# Changing a Minibinder One Design at a Time: Polyketide Cyclase

The target is a polyketide cyclase from Bacillota; the sequence shown may be one domain of it.

Target sequence: MVSVSTFAEFDCDIKYVWQAVTSLTDYSWRSGIKNIIIGKDNKQFDEHTKDGFVTHFKITKFKPYDFYEFDMENDNLTGRWKGKFIFSGGRTFVEFTEEASAKKFYIKPFLKAYLKSQQKIYIADLKKKLEKYSHRRNKK

Starting binder sequence: MLSKEDKKDAKKAIKILRRLGKGSPEAIIYIKEVKEYVKTGDYSPFPPLFYAIVKFLDEIAEQ

The two are predicted to dock like this:
Amino acid sequence: MVSVSTFAEFDCDIKYVWQAVTSLTDYSWRSGIKNIIIGKDNKQFDEHTKDGFVTHFKITKFKPYDFYEFDMENDNLTGRWKGKFIFSGGRTFVEFTEEASAKKFYIKPFLKAYLKSQQKIYIADLKKKLEKYSHRRNKK
Amino acid sequence: MLSKEDKKDAKKAIKILRRLGKGSPEAIIYIKEVKEYVKTGDYSPFPPLFYAIVKFLDEIAEQ
């Protein structure tokens, strides 16, 4: 099992960060995502990547503006993602943790580098998405 | 720069590609790309590289 944690800070209200991270319909800002298909109970969804991978997700915790957690599974890996959100001093702080295990022995040595890359791309995309809500844009 | 652990993983990745790829053109290319990752510390090519490597190794494991 490998674990990758990322911390980031956003100069905007927590509701914008929360909406961007938790939306299952507004995902065009994410690099590499082709489509998200929502399950019937709204607690499950599938992500289809542009590279042809399909990952199955199950939401396990949903505490608005506080904590978001889901399990994930595909042919290559199983895992869990956790997001902690805190608003303080006019800024939003996040800690995103992904824990995963390879299902195939020949994938195992590639897994941590893959997760690190995906997390950094995700944070970069999210910062770009939220730039227009920055408090700096409210100055005269 | 990669951590000690990341370099160790890259070493194992190259060993797997050599052993299972058996000198095929694809394995040579992927080993070169993993070595470039070690040299530069640049992980940005890794999502498409990972997908390509997985598809390649899956085909070998099927045989």
């Amino acid at each position: 099992m490998v674990s990758v944690s990322t911390f980031a800070e956003f100069d905007c209200d927590i509701k914008y960060v929360w909406q961007a991270v938790t939306s299952l319909t507004d995902y065009s800002w994410r690099s590499g995502i082709k489509n998200i298909i929502i399950g019937k109970d709204n607690k499950q969804f599938d992500e289809h990547t542009k590279d042809g991978f399909v990952t199955h997700f199950k939401i396990t915790k949903f505490k608005p503006y506080d904590f978001y957690e889901f399990d994930m599974e595909n042919d290559n890996l199983t895992g869990r993602w956790k997001g902690k959100f805190i608003f303080s001093g006019g800024r939003t702080f996040v800690e995103f943790t992904e824990e995963a295990s390879a299902k195939k022995f020949y994938i195992k040595p590639f897994l941590k580098a893959y997760l690190k890359s995906q997390q950094k791309i995700y944070i970069a995309d999210l910062k770009k998405k939220l730039e227009k809500y920055s408090h700096r844009r409210n100055k005269k | 720069m990669l951590s000690k652990e990341d370099k160790k993983d890259a070493k194992k990745a190259i060993k797997i590609l050599r052993r299972l790829g058996k000198g095929s053109p694809e394995a040579i290319i992927y080993i070169k790309e993993v070595k470039e990752y070690v040299k530069t510390g640049d992980y940005s090519p890794f999502p498409p590289l990972f997908y390509a490597i997985v598809k390649f190794l899956d085909e070998i494991a099927e045989q």

Every structure and every binding outcome described here is computed, and none has been measured in a laboratory.

## Leu57Phe

Is binding better after Leu57Phe, or not?

Prediction: No, it is much worse than the baseline, which here is the starting binder. Leu57 sits in the binder's third helix, where it packs against the target's Tyr106. Phe57 still packs against Tyr106, so the contacts alone do not explain so large a drop. One inference is that the bulkier aromatic ring fits this spot less comfortably than leucine. The baseline stays as it was.

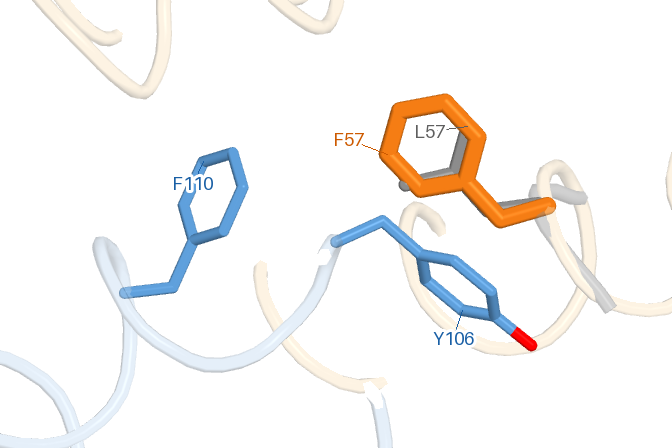
Close-up of Leu57Phe with the target's Tyr106 and Phe110; the old side chain is gray, the new one orange and the target's residues blue. Dashes in these pictures mark polar contacts in a single prediction; the description keeps to bonds found in a majority of the models.

## Phe50Trp

Describe how the Phe50Trp variant binds the target compared with the baseline.

Prediction: It binds more weakly. Phe50, in the middle of the binder's third helix, packs against the target's Phe53, Ile107, Phe110 and Tyr114. Trp50 keeps the last three and reaches Leu111, but loses Phe53. Nearby, the binder's Phe46 also loses its packing on the target's Tyr114. The likely reason is size: tryptophan is larger than phenylalanine and seems to disturb a well-filled patch. The baseline is unchanged.

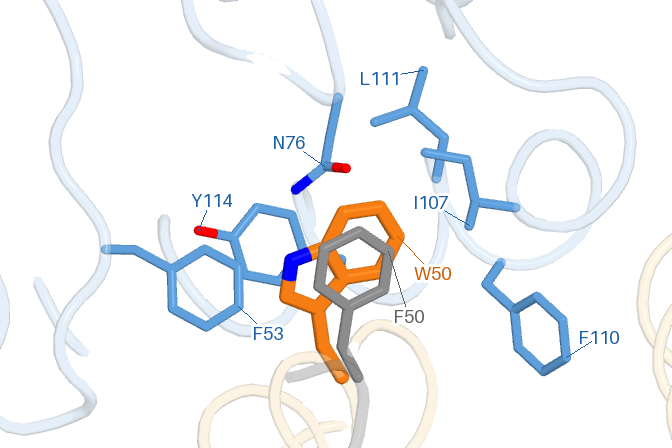
Close-up of Phe50Trp with the target's Phe53, Asn76, Ile107, Phe110, Leu111 and Tyr114; old side chain gray, new one orange.

## Asp58Asn

Comment on whether Asp58Asn favours or disfavours binding to the target.

Prediction: It favours binding. Asp58 lies late in the binder's third helix, where it forms a salt bridge with the target's Lys104 and a hydrogen bond to Tyr106. Asn58 gives up the charge, and with it the salt bridge, but hydrogen-bonds to Asn76, Lys104 and Tyr106. It may be that this wider set of polar contacts more than repays the lost charge pairing. Asn58 is carried forward into the new baseline.

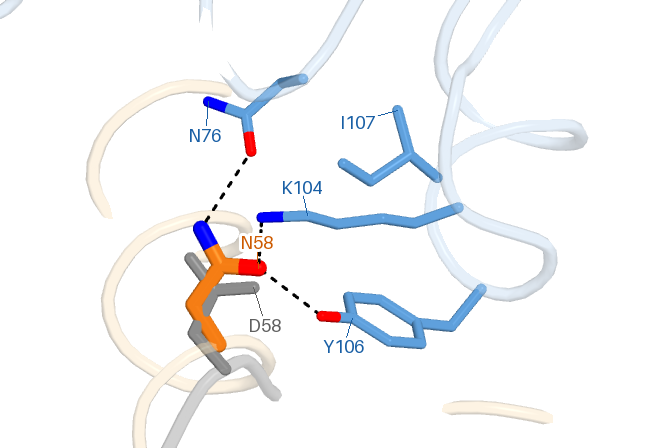
Close-up of Asp58Asn with the target's Asn76, Lys104, Tyr106 and Ile107; old side chain gray, new one orange.

## Asp9Asn

Is binding to the target diminished in the Asp9Asn variant?

Prediction: Yes, greatly diminished. Asp9 is in the binder's first helix, at the margin of the interface, with only slight contact to the target's Pro109 and Lys112. Asn9 keeps a slight contact with Pro109 alone. Removing a negative charge near a positively charged lysine could plausibly cost some attraction, yet contacts this light do not readily account for so large a loss. The baseline keeps Asp9.

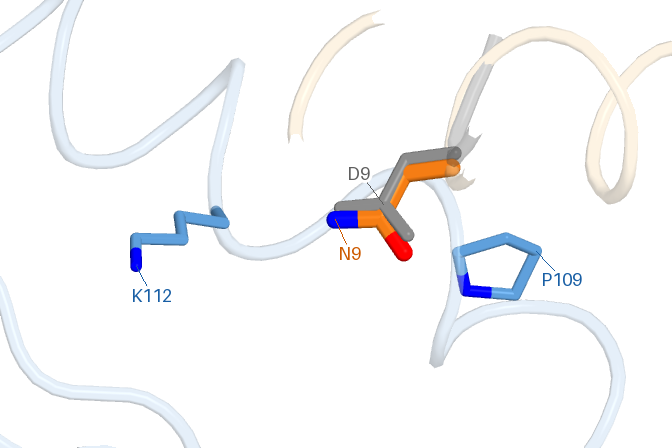
Close-up of Asp9Asn with the target's Pro109 and Lys112; old side chain gray, new one orange.

## Val54Tyr

I wonder if you could help me understand the effect of Val54Tyr on how well the binder recognises the target.

Prediction: Recognition suffers badly. Val54, in the binder's third helix, is a compact greasy residue packed against the target's Phe53 and Ile107. With tyrosine there, the model does not settle on a dependable arrangement, so no new contacts can be read with confidence. A reasonable inference is that the space filled by valine is too small for tyrosine's much larger side chain. The baseline keeps Val54.

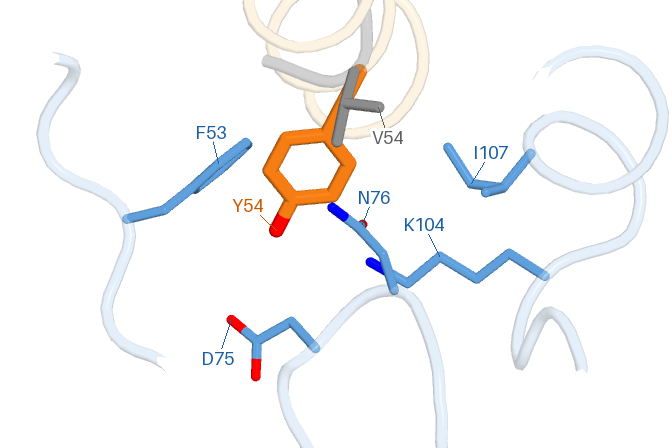
Close-up of Val54Tyr with the target's Phe53, Asp75, Asn76, Lys104 and Ile107; old side chain gray, new one orange.

## Phe50Val

Is binding better after Phe50Val, or not?

Prediction: Not better; it is much worse. In the current baseline, the binder's Phe50 packs against the target's Ile107, Phe110 and Tyr114. Val50 packs against Tyr114 only. Valine is smaller and has no aromatic ring, so it probably leaves much of this greasy surface uncovered. The baseline keeps Phe50.

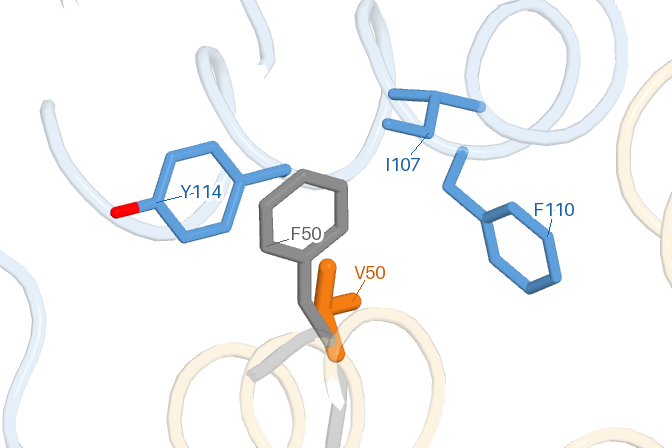
Close-up of Phe50Val with the target's Ile107, Phe110 and Tyr114; old side chain gray, new one orange.

## Tyr51Lys

Describe how the Tyr51Lys variant binds the target compared with the baseline.

Prediction: It binds far more weakly. Tyr51, in the binder's third helix, packs against the target's Asp51, Phe53 and Tyr114 and hydrogen-bonds to Tyr114. Lys51 still packs against all three and gains a salt bridge with Asp51, but the hydrogen bond is gone. The inference is that the new charge pairing does not make up for losing an aromatic ring and its hydrogen bond beside Phe53 and Tyr114. The baseline keeps Tyr51.

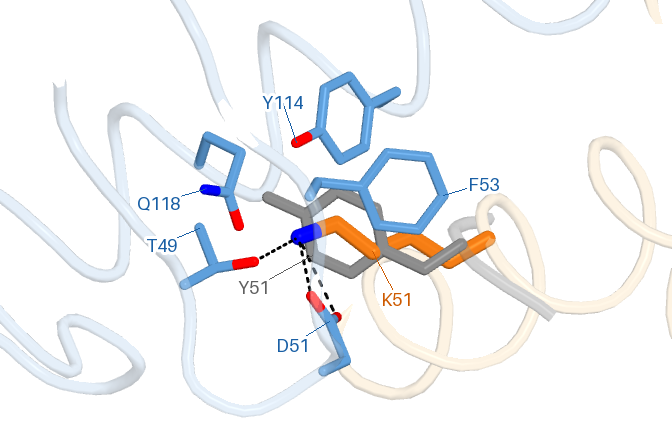
Close-up of Tyr51Lys with the target's Thr49, Asp51, Phe53, Tyr114 and Gln118; old side chain gray, new one orange.

## Asn58Val

Comment on whether Asn58Val favours or disfavours binding to the target.

Prediction: It strongly disfavours binding. This mutation returns to position 58, where the baseline's Asn58 hydrogen-bonds to the target's Asn76, Lys104 and Tyr106. Val58 makes none of these bonds and simply packs against Tyr106. The binder's neighbouring Leu57 picks up packing on the target's Phe110, which does not rescue the design. Valine's side chain is nonpolar, so it probably leaves the polar groups here without partners. The baseline keeps Asn58.

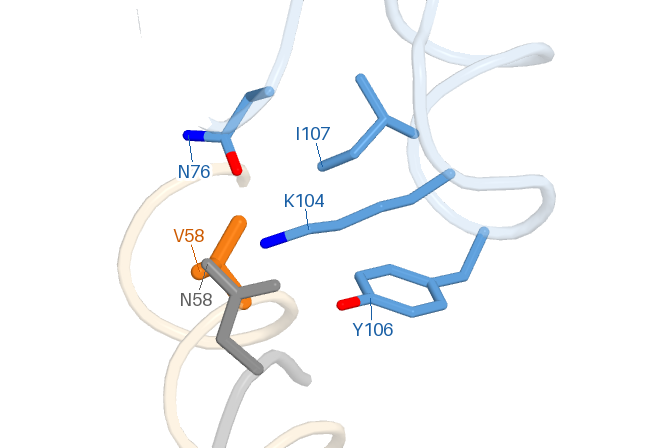
Close-up of Asn58Val with the target's Asn76, Lys104, Tyr106 and Ile107; old side chain gray, new one orange.

## Ala13Gly + Phe50Tyr

Is binding to the target diminished in the Ala13Gly + Phe50Tyr variant?

Prediction: No; it is enhanced. Ala13, in the binder's first helix, packs against the target's Pro109 and Phe110, and Gly13, lacking a side chain, only grazes them. In the third helix, Tyr50 packs against the same Ile107, Phe110 and Tyr114 as Phe50 did. The contacts therefore do not show where the gain arises, and since the two mutations come together, neither can be credited alone. Both are carried forward into the new baseline.

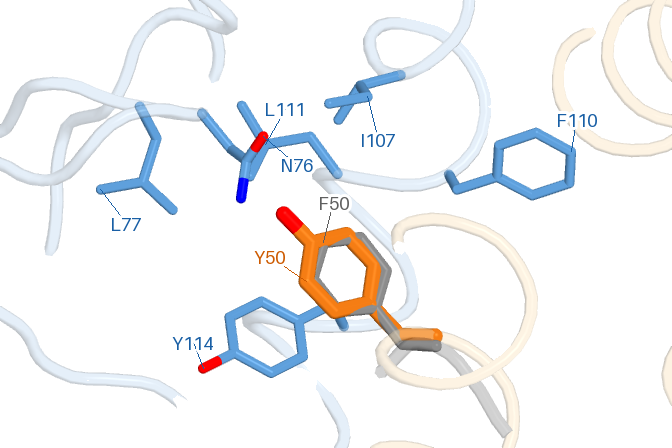
Close-up of Phe50Tyr with the target's Asn76, Leu77, Ile107, Phe110, Leu111 and Tyr114; old side chain gray, new one orange.

## Tyr43Phe

I wonder if you could help me understand the effect of Tyr43Phe on how well the binder recognises the target.

Prediction: Recognition looks essentially the same. Tyr43 sits in the loop leading into the binder's third helix and packs against the target's Lys116 and Ser117. Phe43 keeps both contacts and adds Ala113, while the binder's Phe46 gains packing on Phe110. The two side chains differ only by a hydroxyl group, which appears to matter little here; the ring is what they share. The baseline keeps Tyr43.

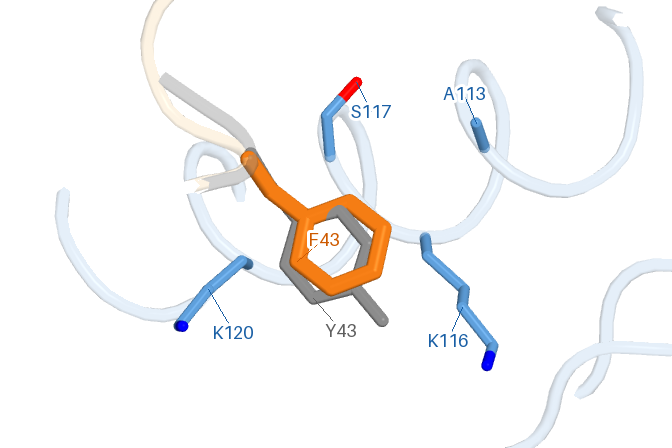
Close-up of Tyr43Phe with the target's Ala113, Lys116, Ser117 and Lys120; old side chain gray, new one orange.

## Pro47His + Asn58Asp

Is binding better after Pro47His + Asn58Asp, or not?

Prediction: No, it is much worse. Pro47, near the start of the binder's third helix, packs against the target's Tyr114, Gln118 and Ile121. His47 keeps those contacts, and its backbone hydrogen-bonds to Ser117. Asp58 regains the salt bridge with Lys104 and keeps the bond to Tyr106, but loses the one to Asn76. The binder's Ser44 gains hydrogen bonds to Ser117 and Lys120, and Phe46 exchanges Tyr114 for Phe110. Losing the bond to Asn76 may contribute, but this design cannot divide the blame between its two mutations. The baseline is unchanged.

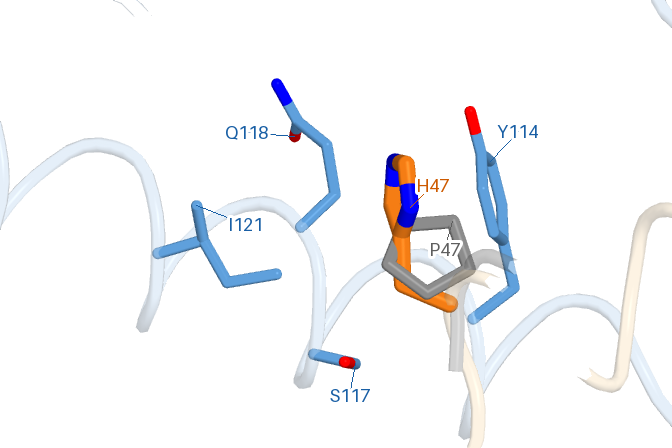
Close-up of Pro47His with the target's Tyr114, Ser117, Gln118 and Ile121; old side chain gray, new one orange.

## Ile53Trp

Describe how the Ile53Trp variant binds the target compared with the baseline.

Prediction: It binds far more weakly. Ile53, in the binder's third helix, packs against the target's Phe110, and so does Trp53. The listed contact is the same, so it does not explain the result. Tryptophan's much greater bulk may be hard to accommodate here, though that is only an inference. The baseline keeps Ile53.

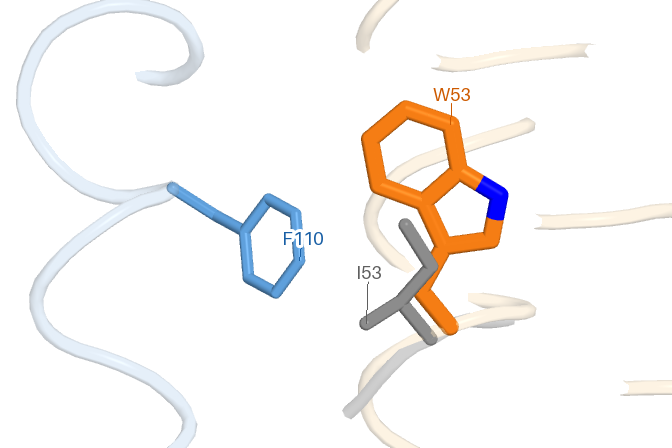
Close-up of Ile53Trp with the target's Phe110; old side chain gray, new one orange.

## Pro47Tyr

Comment on whether Pro47Tyr favours or disfavours binding to the target.

Prediction: It does neither. Tyr47 keeps Pro47's packing on the target's Tyr114, Gln118 and Ile121. Its side chain also hydrogen-bonds to the backbone of the target's Ser31, and its own backbone bonds to Ser117. The binder's Ser44 gains hydrogen bonds to Ser117 and Lys120, while Phe46 loses its packing on Tyr114. Perhaps the gains and the loss roughly cancel. The baseline keeps Pro47.

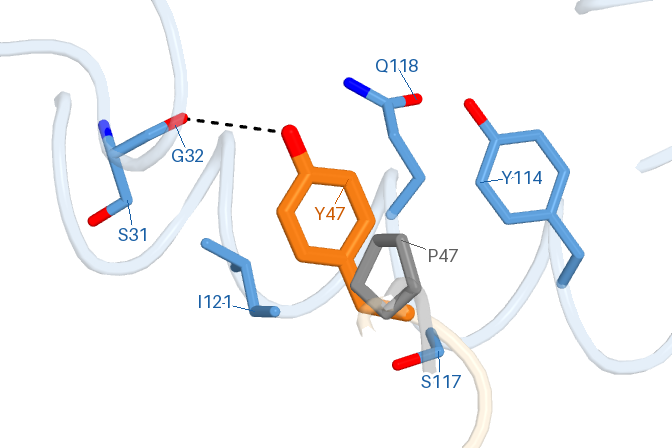
Close-up of Pro47Tyr with the target's Ser31, Gly32, Tyr114, Ser117, Gln118 and Ile121; old side chain gray, new one orange.

## Phe46Tyr

Is binding to the target diminished in the Phe46Tyr variant?

Prediction: No; it is enhanced. Phe46, at the start of the binder's third helix, packs against the target's Ala113 and Tyr114, and its backbone hydrogen-bonds to Ser117. Tyr46 keeps the packing, but the backbone bond is no longer seen. On contacts alone a gain would not be expected, so its source remains unexplained. Tyr46 is carried forward into the new baseline.

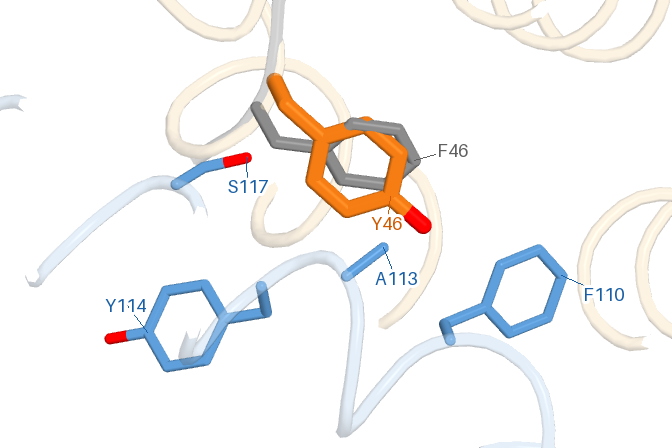
Close-up of Phe46Tyr with the target's Phe110, Ala113, Tyr114 and Ser117; old side chain gray, new one orange.

## Tyr43Arg

I wonder if you could help me understand the effect of Tyr43Arg on how well the binder recognises the target.

Prediction: Recognition suffers badly. In the baseline, the binder's Tyr43 packs against the target's Ser117, Lys120 and Ile121. Arg43 holds no lasting contact with the target at all. Arginine is positively charged, so repulsion from nearby Lys120 is a likely part of the problem, along with the loss of the aromatic ring. The baseline keeps Tyr43.

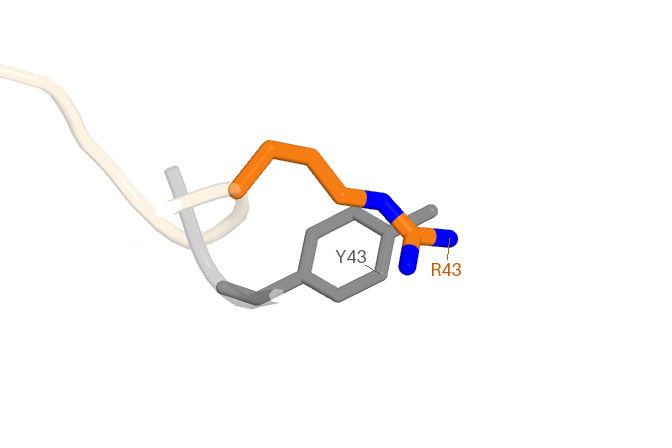
Close-up of Tyr43Arg, with the old binder laid onto the new pose; no target residue is close enough to be drawn.

## Leu57Arg

Is binding better after Leu57Arg, or not?

Prediction: No, it is much worse. The binder's Leu57 packs against the target's Tyr106, as it did in the starting binder. With arginine there, the model gives no trustworthy placement, so new contacts cannot be described. A long, charged side chain is probably a poor substitute for a compact greasy one at this spot. The baseline keeps Leu57.

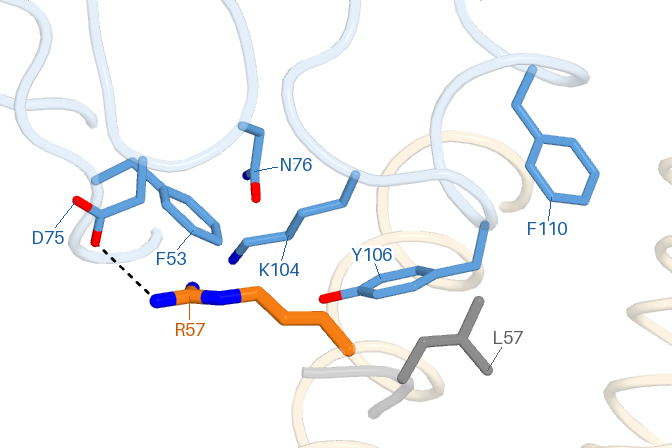
Close-up of Leu57Arg with the target's Phe53, Asp75, Asn76, Lys104, Tyr106 and Phe110; old side chain gray, new one orange.

## The best design

The best design carries Ala13Gly, Phe46Tyr, Phe50Tyr and Asp58Asn, and is predicted to bind far better than the starting binder.

Final binder sequence: MLSKEDKKDAKKGIKILRRLGKGSPEAIIYIKEVKEYVKTGDYSPYPPLYYAIVKFLNEIAEQ

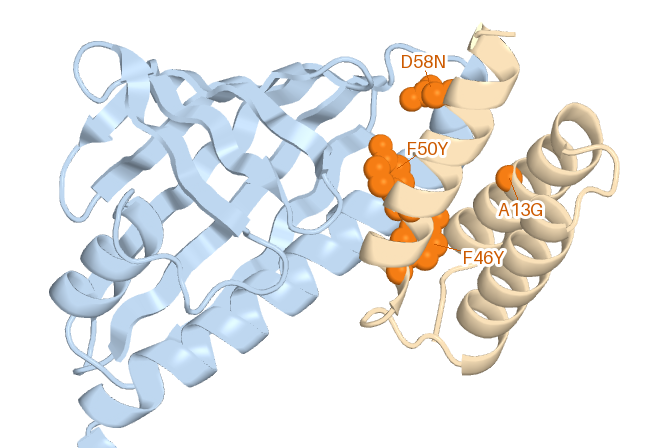
The whole final complex, with the target pale blue, the binder pale orange and the side chains that differ from the start shown as orange spheres.

## What this target wants from a binder

The predictions favor a binder whose third helix lays a mostly greasy, aromatic face on the target's Phe53, Tyr106, Ile107, Phe110 and Tyr114. Position 50 needs an aromatic ring of moderate size: valine and tryptophan both do worse than phenylalanine, while tyrosine appears in an improved design alongside Ala13Gly, so its own share is unknown. Position 46 favors tyrosine over phenylalanine, and position 51 favors tyrosine over lysine.

Positions 53, 54 and 57 favor the compact greasy residues already there; every larger replacement tried is predicted to be much worse. Position 58 calls for a polar, uncharged asparagine facing the target's Asn76, Lys104 and Tyr106. Valine fails there, and aspartate is the weaker choice in the starting binder. Position 43 accepts tyrosine or phenylalanine but not arginine, and position 47 tolerates proline or tyrosine, with histidine unresolved.

On the first helix, Glu5 and Asp6 form salt bridges with the target's Lys112 and Lys116. Neither was varied, but acidic residues make chemical sense there, and Asp9 is best left alone. What to avoid, then, is extra bulk at the compact positions, positive charge beside the target's lysines, and greasy side chains where polar partners wait.